# Nanobody side chains against a PadR N-terminal domain

The target is the PadR N-terminal domain-containing transcription regulator from the Terrabacteria group.

Target sequence: MVQKRELIKGNSDSLLLCLLAQQAMYGYQIIKELEKRSQGYFQFKEGTLYPALHRLEKAGLIIGKWQMLANGRPRRYYHLTAKGHAKLSTERVQWQDFINAVNLILQPAEI

Starting nanobody, the first parent: QVQLQESGGGLVQPGGSLRLSCAASGTLSSIYSLGWYRQAPGKERELVASIDGSGFGAYAESVEGRFTISRDNVKNTLYLQMNSLKPEDTAMYYCRDLFGTSWGQGTQVTVSS

Predicted complex (target, then binder):
């Protein structure tokens, strides 16, 4: 649905920050976790994910660190910074306010 | 479900130190981030420090350089070492995973001369 894509487009940074606030992850891991936790609703591609991660890192909201897996392959793990936690806190309030406002319009409260 | 219980609070003079402990009733995930929050009277709860599965710590600006978060996966315990305590650090302190659904009773820290 086009509406689904527009909601995702406006909130992708918040989704990434929220996931990384829970757990440090490398890029492919982020794709899989978003899909799993959303029951398939969010299906990010690498071409969409990595530019967003780069933008967030450049803004100081996340930091990437190289770590060797047990099999000797290096992975870049992303961690949420203190600045990232602060940004996420603000965006969660804004997102909650938006959803509440939409619900008042679409599903008027019954007293 | 893993239950977390805070301890180690108390009354301390400015400049003093305390170490808070957060004991888990089950096995703490080595992957998920854990954190310490605090709430002063009349204020909202705020994240004080977090630690992820790799041991990376992130700190609120007001406590950076004074507080250290750590975890011991063998003992299933999360710690917050608080040094150079200030009256502004007076609050109820809580631990939990960053997306947990409930709060424990917390442990009171009071910094007063």
């Amino acid at each position: 649905m086009v509406q689904k894509r527009e909601l995702i487009k406006g909130n992708s940074d918040s989704l990434l920050l929220c996931l990384l606030a829970q757990q440090a992850m490398y890029g492919y891991q982020i794709i899989k976790e978003l899909e799993k936790r959303s029951q398939g609703y969010f299906q990010f591609k690498e071409g969409t994910l990595y530019p967003a991660l780069h933008r967030l890192e450049k803004a100081g909201l996340i930091i990437g660190k190289w770590q060797m897996l047990a099999n000797g392959r290096p992975r870049r793990y992303y961690h949420l910074t203190a600045k990232g936690h602060a940004k996420l806190s603000t965006e969660r309030v804004q997102w909650q306010d938006f959803i509440n406002a939409v619900n008042l319009i679409l599903q008027p409260a019954e007293i | 479900q893993v239950q977390l219980q805070e301890s180690g609070g108390g009354l301390v003079q400015p400049g003093g130190s305390l170490r808070l402990s957060c004991a888990a009733s089950g096995t703490l995930s080595s992957i998920y981030s854990l954190g310490w929050y605090r709430q002063a009277p009349g204020k909202e709860r705020e994240l004080v420090a977090s630690i992820d599965g790799s041991g990376f710590g992130a700190y609120a600006e007001s406590v950076e350089g004074r507080f250290t978060i750590s975890r011991d996966n063998v003992k299933n315990t999360l710690y917050l070492q608080m040094n150079s305590l200030k009256p502004e650090d007076t609050a109820m302190y809580y631990c939990r995973d960053l997306f947990g659904t409930s709060w424990g009773q917390g442990t009171q820290v009071t910094v007063s001369s």

All structures and outcomes here are computed: each effect is a model's estimate of the interface, and none has been confirmed by experiment. Residues are numbered sequentially along each chain.

1. What happens when the starting nanobody takes two swaps, I31L in the first binding loop (CDR1) and S50E in the second (CDR2)?

Result: The pair is predicted to impair binding, so the parent stays. In the parent, binder I31 rests against target Q23, while binder S50 hydrogen-bonds to target H85 and sits against it. Neither new side chain is placed reliably. One possible reason is size: glutamate is much bulkier than serine where S50 already meets H85. The two effects cannot be separated.

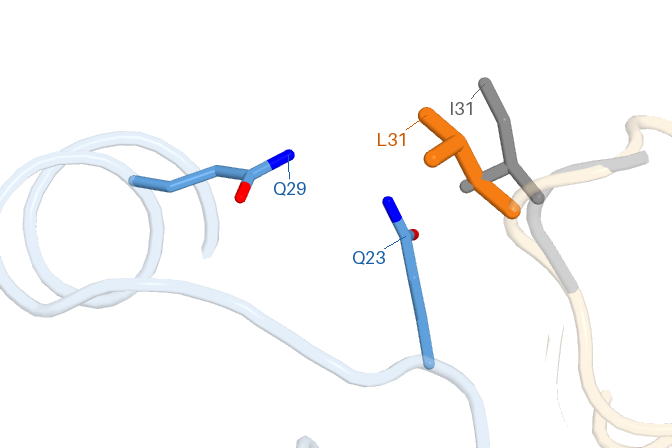
Close-up of I31L laid onto the parent's pose, with target residues Q23 and Q29 in blue, the old side chain in gray and the new one in orange. The close-ups each come from a single predicted structure, whose polar contacts are dashed; a bond that most other predictions lack is treated as absent in the text.

2. The parent is still the starting design. How does it respond to Y32L in CDR1 together with A58L in CDR2?

Result: This variant is a poorer predicted binder, and neither swap is kept. Binder Y32 only grazes target Q22, Q23 and R37, and binder A58 lies against target T81. The model gives no dependable position for either leucine. Leucine is larger than alanine, so crowding at 58 may contribute, but Y32L could equally be responsible.

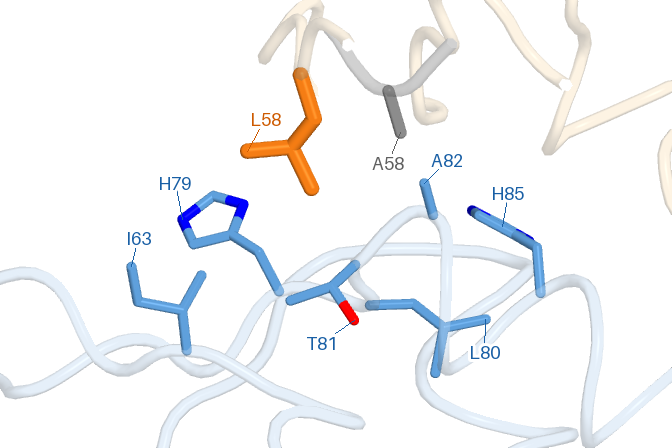
Close-up of A58L, with target residues I63, H79, L80, T81, A82 and H85.

3. Now a single swap on the same parent: Y32F in CDR1, which removes only the tyrosine's hydroxyl group. Does that group matter?

Result: It seems to, since Y32F is expected to reduce affinity and the parent is unchanged. Binder Y32 makes only slight contact with target Q22, Q23 and R37, and the phenylalanine has no trustworthy placement. All three neighbors are polar, so losing the one polar group on this ring is a plausible cause.

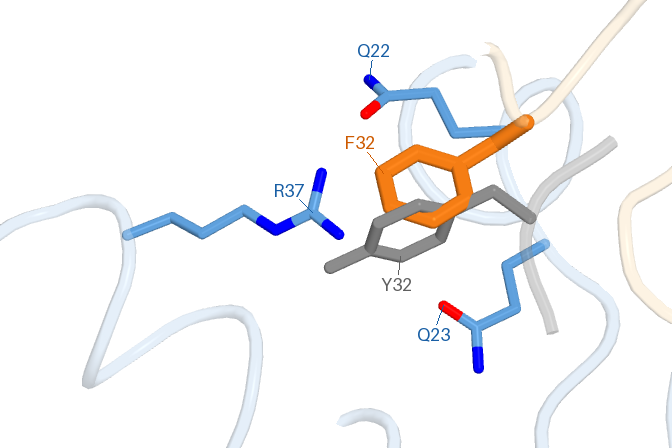
Close-up of Y32F, with target residues Q22, Q23 and R37.

4. What do Y59D, at the end of CDR2, and L98H, in the third loop (CDR3), do to the starting design when made together?

Result: The double swap is expected to be a weaker binder, and the parent remains. Binder Y59 touches target A82 lightly; binder L98 sits against target A21 and H85. The new contacts of both residues are uncertain. Aspartate brings a negative charge beside nonpolar A82, where it has little to gain, but the share owed to L98H is unknown.

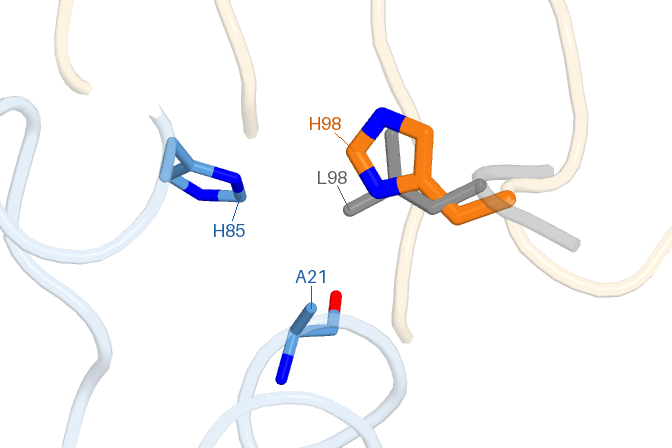
Close-up of L98H laid onto the parent's pose, with target residues A21 and H85.

5. Two swaps again, on the starting design: S54W in CDR2 and L98F in CDR3. What might two large aromatic rings do?

Result: Together they are predicted to improve binding by a large margin, and both carry forward into a new parent. Binder S54 merely brushes target H79, whereas W54 covers target Q67, Y77 and H79. At 98, contact moves from target A21 and H85 to A21 and Q22. Neighboring binder F99 gives up target C18, A21 and R92. The broad new surface of W54 probably helps, though neither swap was tested alone.

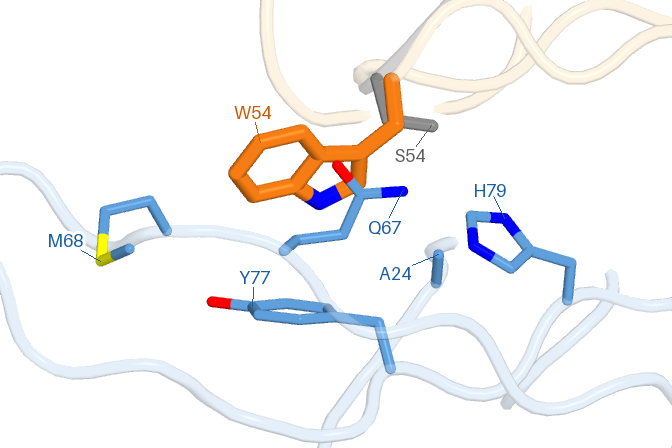
Close-up of S54W, with target residues A24, Q67, M68, Y77 and H79.

6. The parent now carries W54 and F98. What follows from Y32K in CDR1 with F98L in CDR3, the latter restoring the starting residue?

Result: This variant is a far poorer predicted binder, so W54 and F98 both stay. Binder Y32 now sits against target Q23, and F98 against target A21 and Q22; neither replacement is confidently placed. Lysine adds a positive charge in the neighborhood of target R37, which may repel it. How much F98L contributes remains open.

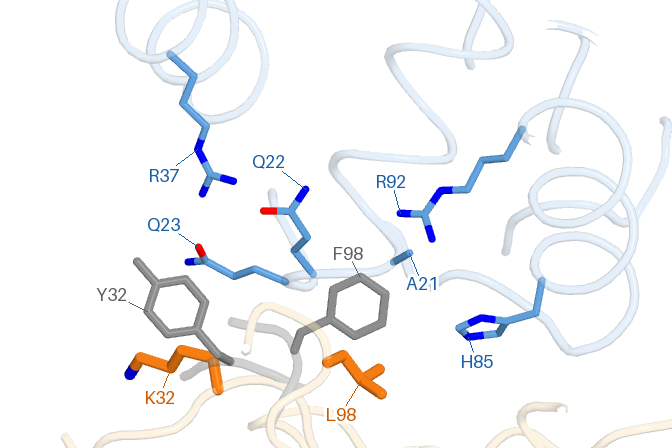
Close-up of Y32K and F98L laid onto the parent's pose, with target residues A21, Q22, Q23, R37, H85 and R92.

7. Can the same parent exchange two rings for smaller side chains, Y32L in CDR1 and W54T in CDR2?

Result: Predicted binding is about the same, and the parent is retained. Binder L32 has only faint contact with target Q22 and Q23. T54 keeps target Q67 and H79 but loses Y77, while binder D52 gains contact with target A24. That gain may offset the lost surface, so a full tryptophan does not look indispensable here.

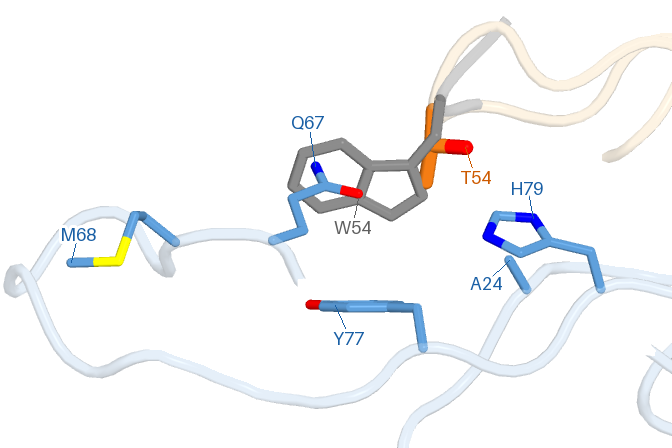
Close-up of W54T, with target residues A24, Q67, M68, Y77 and H79.

8. S33G in CDR1 removes a small side chain from the parent and changes nothing else. How much can that matter?

Result: A great deal, by this prediction: S33G is expected to reduce affinity strongly, and S33 stays. In the parent, the backbone of binder residue 33 hydrogen-bonds to the backbone of target Q22. Glycine could in principle make the same bond, so its loss is not a given. Glycine's extra flexibility may loosen this stretch, but the variant's contacts are too uncertain to show it.

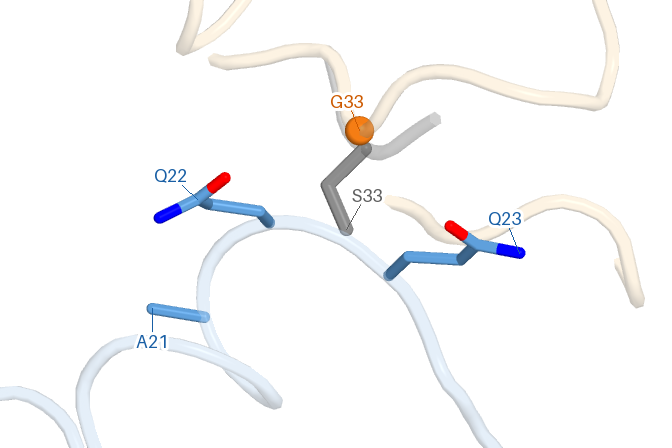
Close-up of S33G laid onto the parent's pose, with target residues A21, Q22 and Q23.

9. Two CDR2 positions change on the same parent: D52S and A58I. Is either tolerated?

Result: As a pair they are predicted to impair binding severely, and neither is adopted. Binder D52 hydrogen-bonds to target H79, and binder A58 lies against target T81. No firm contacts can be assigned to serine or isoleucine. Losing aspartate's negative charge beside a histidine is one plausible cost, and isoleucine's bulk another; the pair does not tell them apart.

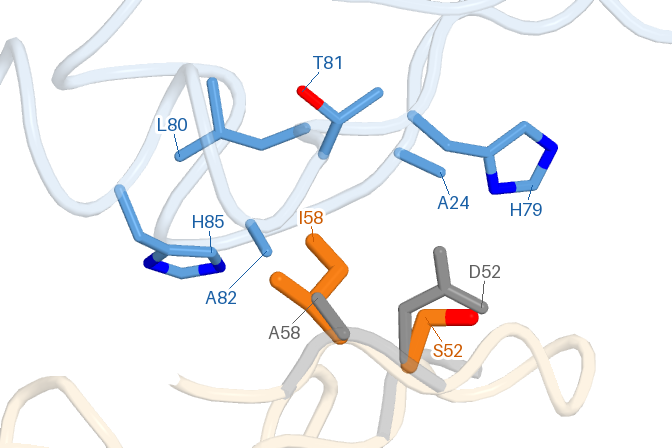
Close-up of D52S and A58I laid onto the parent's pose, with target residues A24, H79, L80, T81, A82 and H85.

10. What if D52N, which keeps aspartate's approximate size but not its charge, is joined by W54S, which brings back the starting residue?

Result: The variant is expected to be a much weaker binder, leaving the parent as it was. Binder D52 holds its hydrogen bond to target H79, and W54 covers target Q67, Y77 and H79; the replacements have no reliable pose. Lost charge at 52 and lost surface at 54 are both reasonable suspects, and their effects are mixed here.

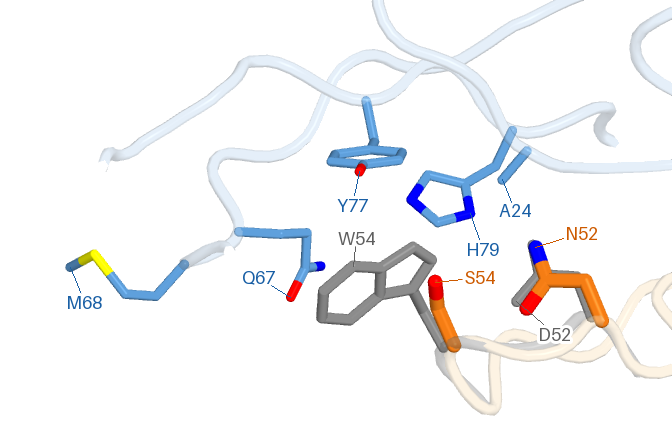
Close-up of D52N and W54S laid onto the parent's pose, with target residues A24, Q67, M68, Y77 and H79.

11. Y32L returns on the same parent, this time beside F56T in CDR2. What does the new partner bring?

Result: This combination is predicted to impair binding by a wide margin, and it is dropped. Binder Y32 contacts target Q23, while binder F56 rests on target I63, K65 and H79. The new side chains cannot be placed with confidence. Because Y32L beside W54T was roughly neutral, suspicion falls on F56T: threonine offers far less nonpolar surface than phenylalanine. That remains an inference.

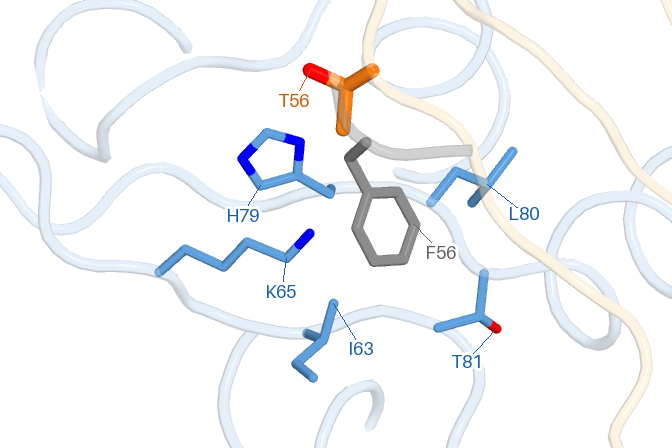
Close-up of F56T, with target residues I63, K65, H79, L80 and T81.

12. W54Y trades one aromatic side chain in CDR2 for another, with the rest of the parent intact. Does the kind of ring matter?

Result: Hardly, since the predicted affinity is about the same; the parent keeps W54. Binder Y54 still lies against target Q67, Y77 and H79, and it adds A24. Either ring appears able to cover this patch, which fits the near-equal outcome.

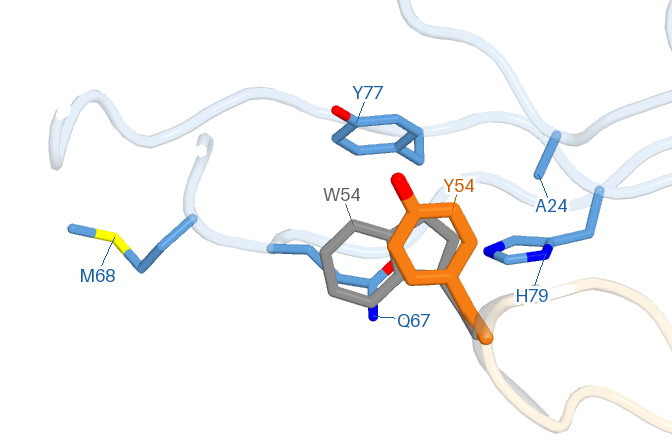
Close-up of W54Y, with target residues A24, Q67, M68, Y77 and H79.

13. How does the parent fare with two added tyrosines, I31Y in CDR1 and D52Y in CDR2?

Result: It becomes a far poorer predicted binder, and both original residues remain. Binder I31 sits against target Q23, and binder D52 hydrogen-bonds to target H79. Neither tyrosine has a confident position. At 52, a bulky neutral ring replaces a small negative side chain, a likely problem beside H79, though I31Y may share the blame.

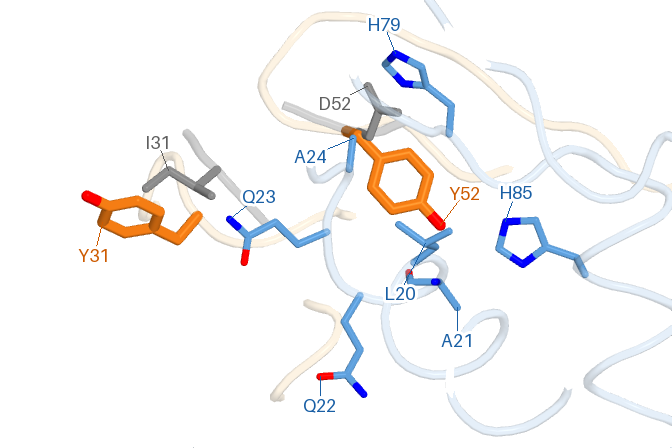
Close-up of I31Y and D52Y laid onto the parent's pose, with target residues L20, A21, Q22, Q23, A24, H79 and H85.

14. Next come two neighboring CDR1 swaps on the parent, I31A and Y32N, both to smaller side chains. What becomes of this loop's contacts?

Result: The pair is predicted to improve binding, and A31 and N32 join W54 and F98 in the new parent. Binder A31 keeps only a light touch on target Q22 and Q23, but N32 forms a hydrogen bond to target Q23. Binder S33 now also contacts Q22, and D52 contacts A24. Asparagine's polar side chain suits a glutamine neighbor, a likely part of the gain, but I31A is not isolated.

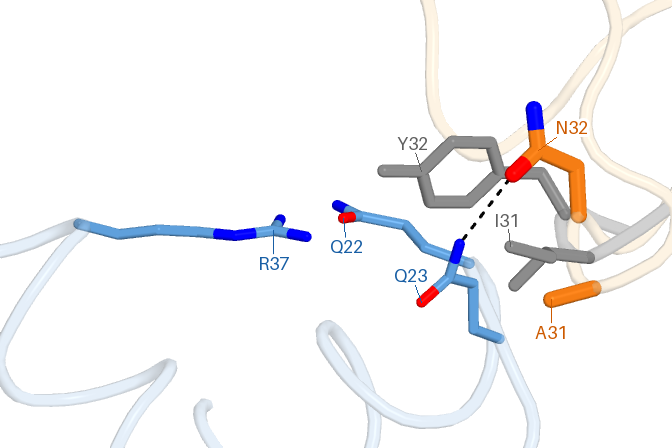
Close-up of I31A and Y32N, with target residues Q22, Q23 and R37.

15. In this parent, F98E replaces a CDR3 ring with a negatively charged side chain. What does the target make of it?

Result: F98E is a better predicted binder, so E98 is carried forward. The contacts do not explain this well. Binder F98 sits against target A21 and Q22, and E98 barely reaches them. Binder F99 gains target R37, yet S50 loses its hydrogen bond to H85, and binder R96 ends up near the like-charged target R92. Perhaps a charged side chain simply suits this lightly contacted spot better than a greasy ring.

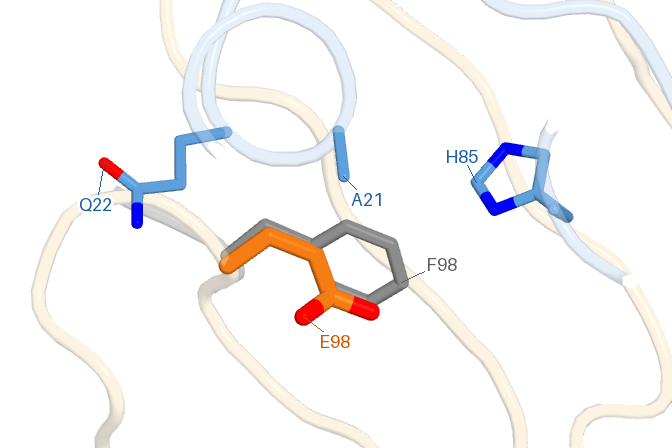
Close-up of F98E, with target residues A21, Q22 and H85.

16. The parent now holds A31, N32, W54 and E98. What does N32L, a single swap in CDR1, change?

Result: N32L is expected to be a weaker binder, and N32 stays. The hydrogen bond from binder N32 to target Q23 disappears, and L32 only skims Q22. Binder F99 also loses Q23. Some changes look favorable: A31 reaches Q23, E98 settles against A21, and R96 is no longer close to R92. These evidently do not compensate, and the lost polar contact is the simplest explanation.

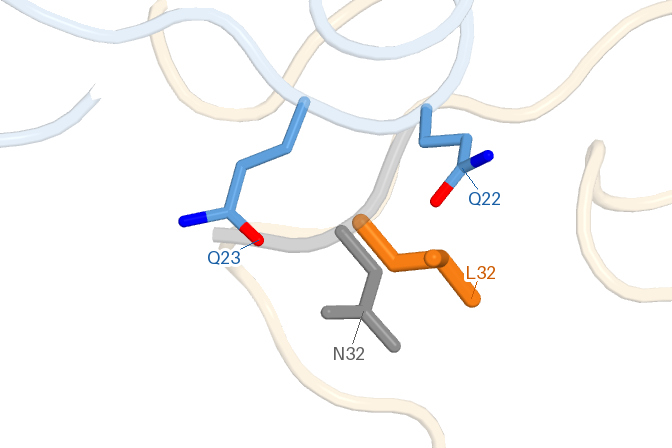
Close-up of N32L, with target residues Q22 and Q23.

17. What if that parent receives two aspartates, N32D in CDR1 and A58D in CDR2?

Result: The variant is predicted to impair binding heavily, and neither charge is kept. Binder N32 hydrogen-bonds to target Q23, and binder A58 now lies against target A82. Both aspartates lack a dependable pose. A charge beside nonpolar A82 is probably unwelcome, but N32D could matter just as much.

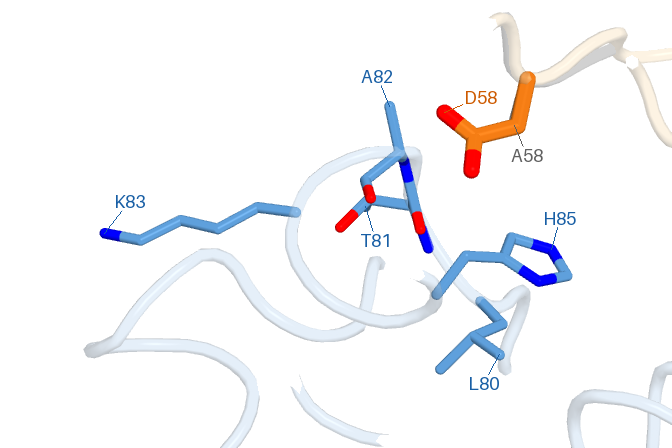
Close-up of A58D laid onto the parent's pose, with target residues L80, T81, A82, K83 and H85.

18. Finally, the same parent takes S33D in CDR1 and F56V in CDR2. Can it absorb both?

Result: Apparently not: affinity is expected to fall sharply, and the parent stands. Binder S33 hydrogen-bonds to the backbone of target Q22 through both its own backbone and its side chain, and also sits against Q22. Binder F56 covers target I63, K65 and H79. The new contacts are unresolved. Valine offers less nonpolar surface than phenylalanine, and aspartate adds charge and size in a close-fitting spot; either could be at fault.

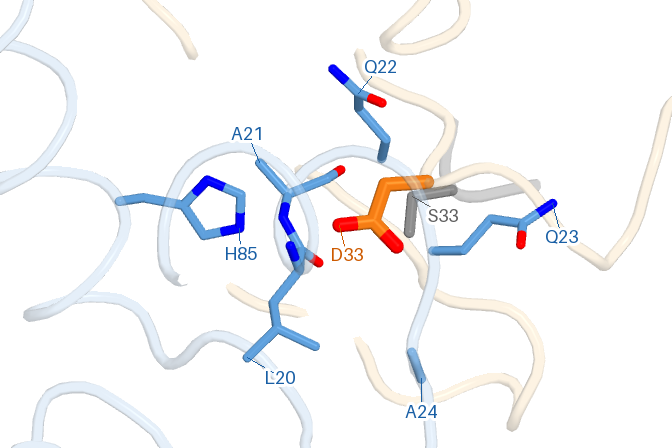
Close-up of S33D laid onto the parent's pose, with target residues L20, A21, Q22, Q23, A24 and H85.

The best predicted design is therefore the parent from question 15, with I31A, Y32N, S54W and L98E relative to the start. It is a far better predicted binder than the starting nanobody, although its modelled interface is only moderately confident.

Final sequence: QVQLQESGGGLVQPGGSLRLSCAASGTLSSANSLGWYRQAPGKERELVASIDGWGFGAYAESVEGRFTISRDNVKNTLYLQMNSLKPEDTAMYYCRDEFGTSWGQGTQVTVSS

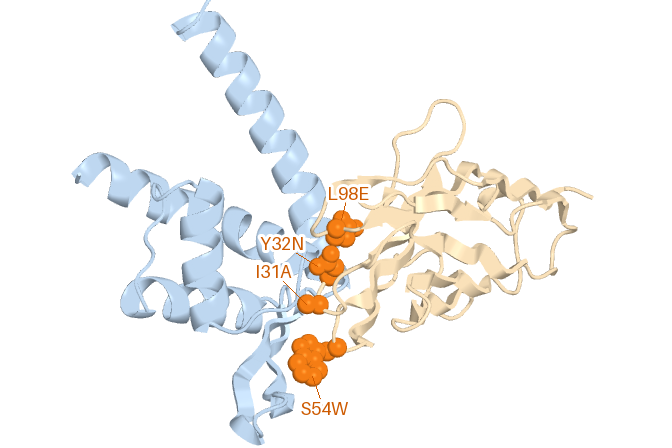
The whole final complex, with the target in pale blue, the binder in pale orange and the side chains that differ from the start as orange spheres.

What does this target want from a binder? In CDR1, the predictions favor a small, neutral polar residue at 32, where asparagine meets target Q23 and leucine does worse. They also favor serine at 33 beside Q22: glycine alone is costly, and aspartate fails in company. Alanine at 31 is acceptable beside N32.

In CDR2, aspartate at 52 looks important next to H79, since every variant replacing it fares far worse, though always with a second swap. Position 54 favors broad contact with Q67, Y77 and H79; tryptophan and tyrosine are nearly equal, and threonine also holds up beside Y32L. Phenylalanine at 56 appears to anchor the patch around I63, and smaller side chains there are best avoided. Position 58 seems to need something small, as leucine, isoleucine and aspartate all appear in losing pairs. Glutamate at 50, facing H85, is likewise doubtful.

In CDR3, glutamate is favored over phenylalanine at 98, for reasons the contacts leave unclear. Binder L47 and F99 also touch the target but were never varied, so their importance remains untested even by prediction.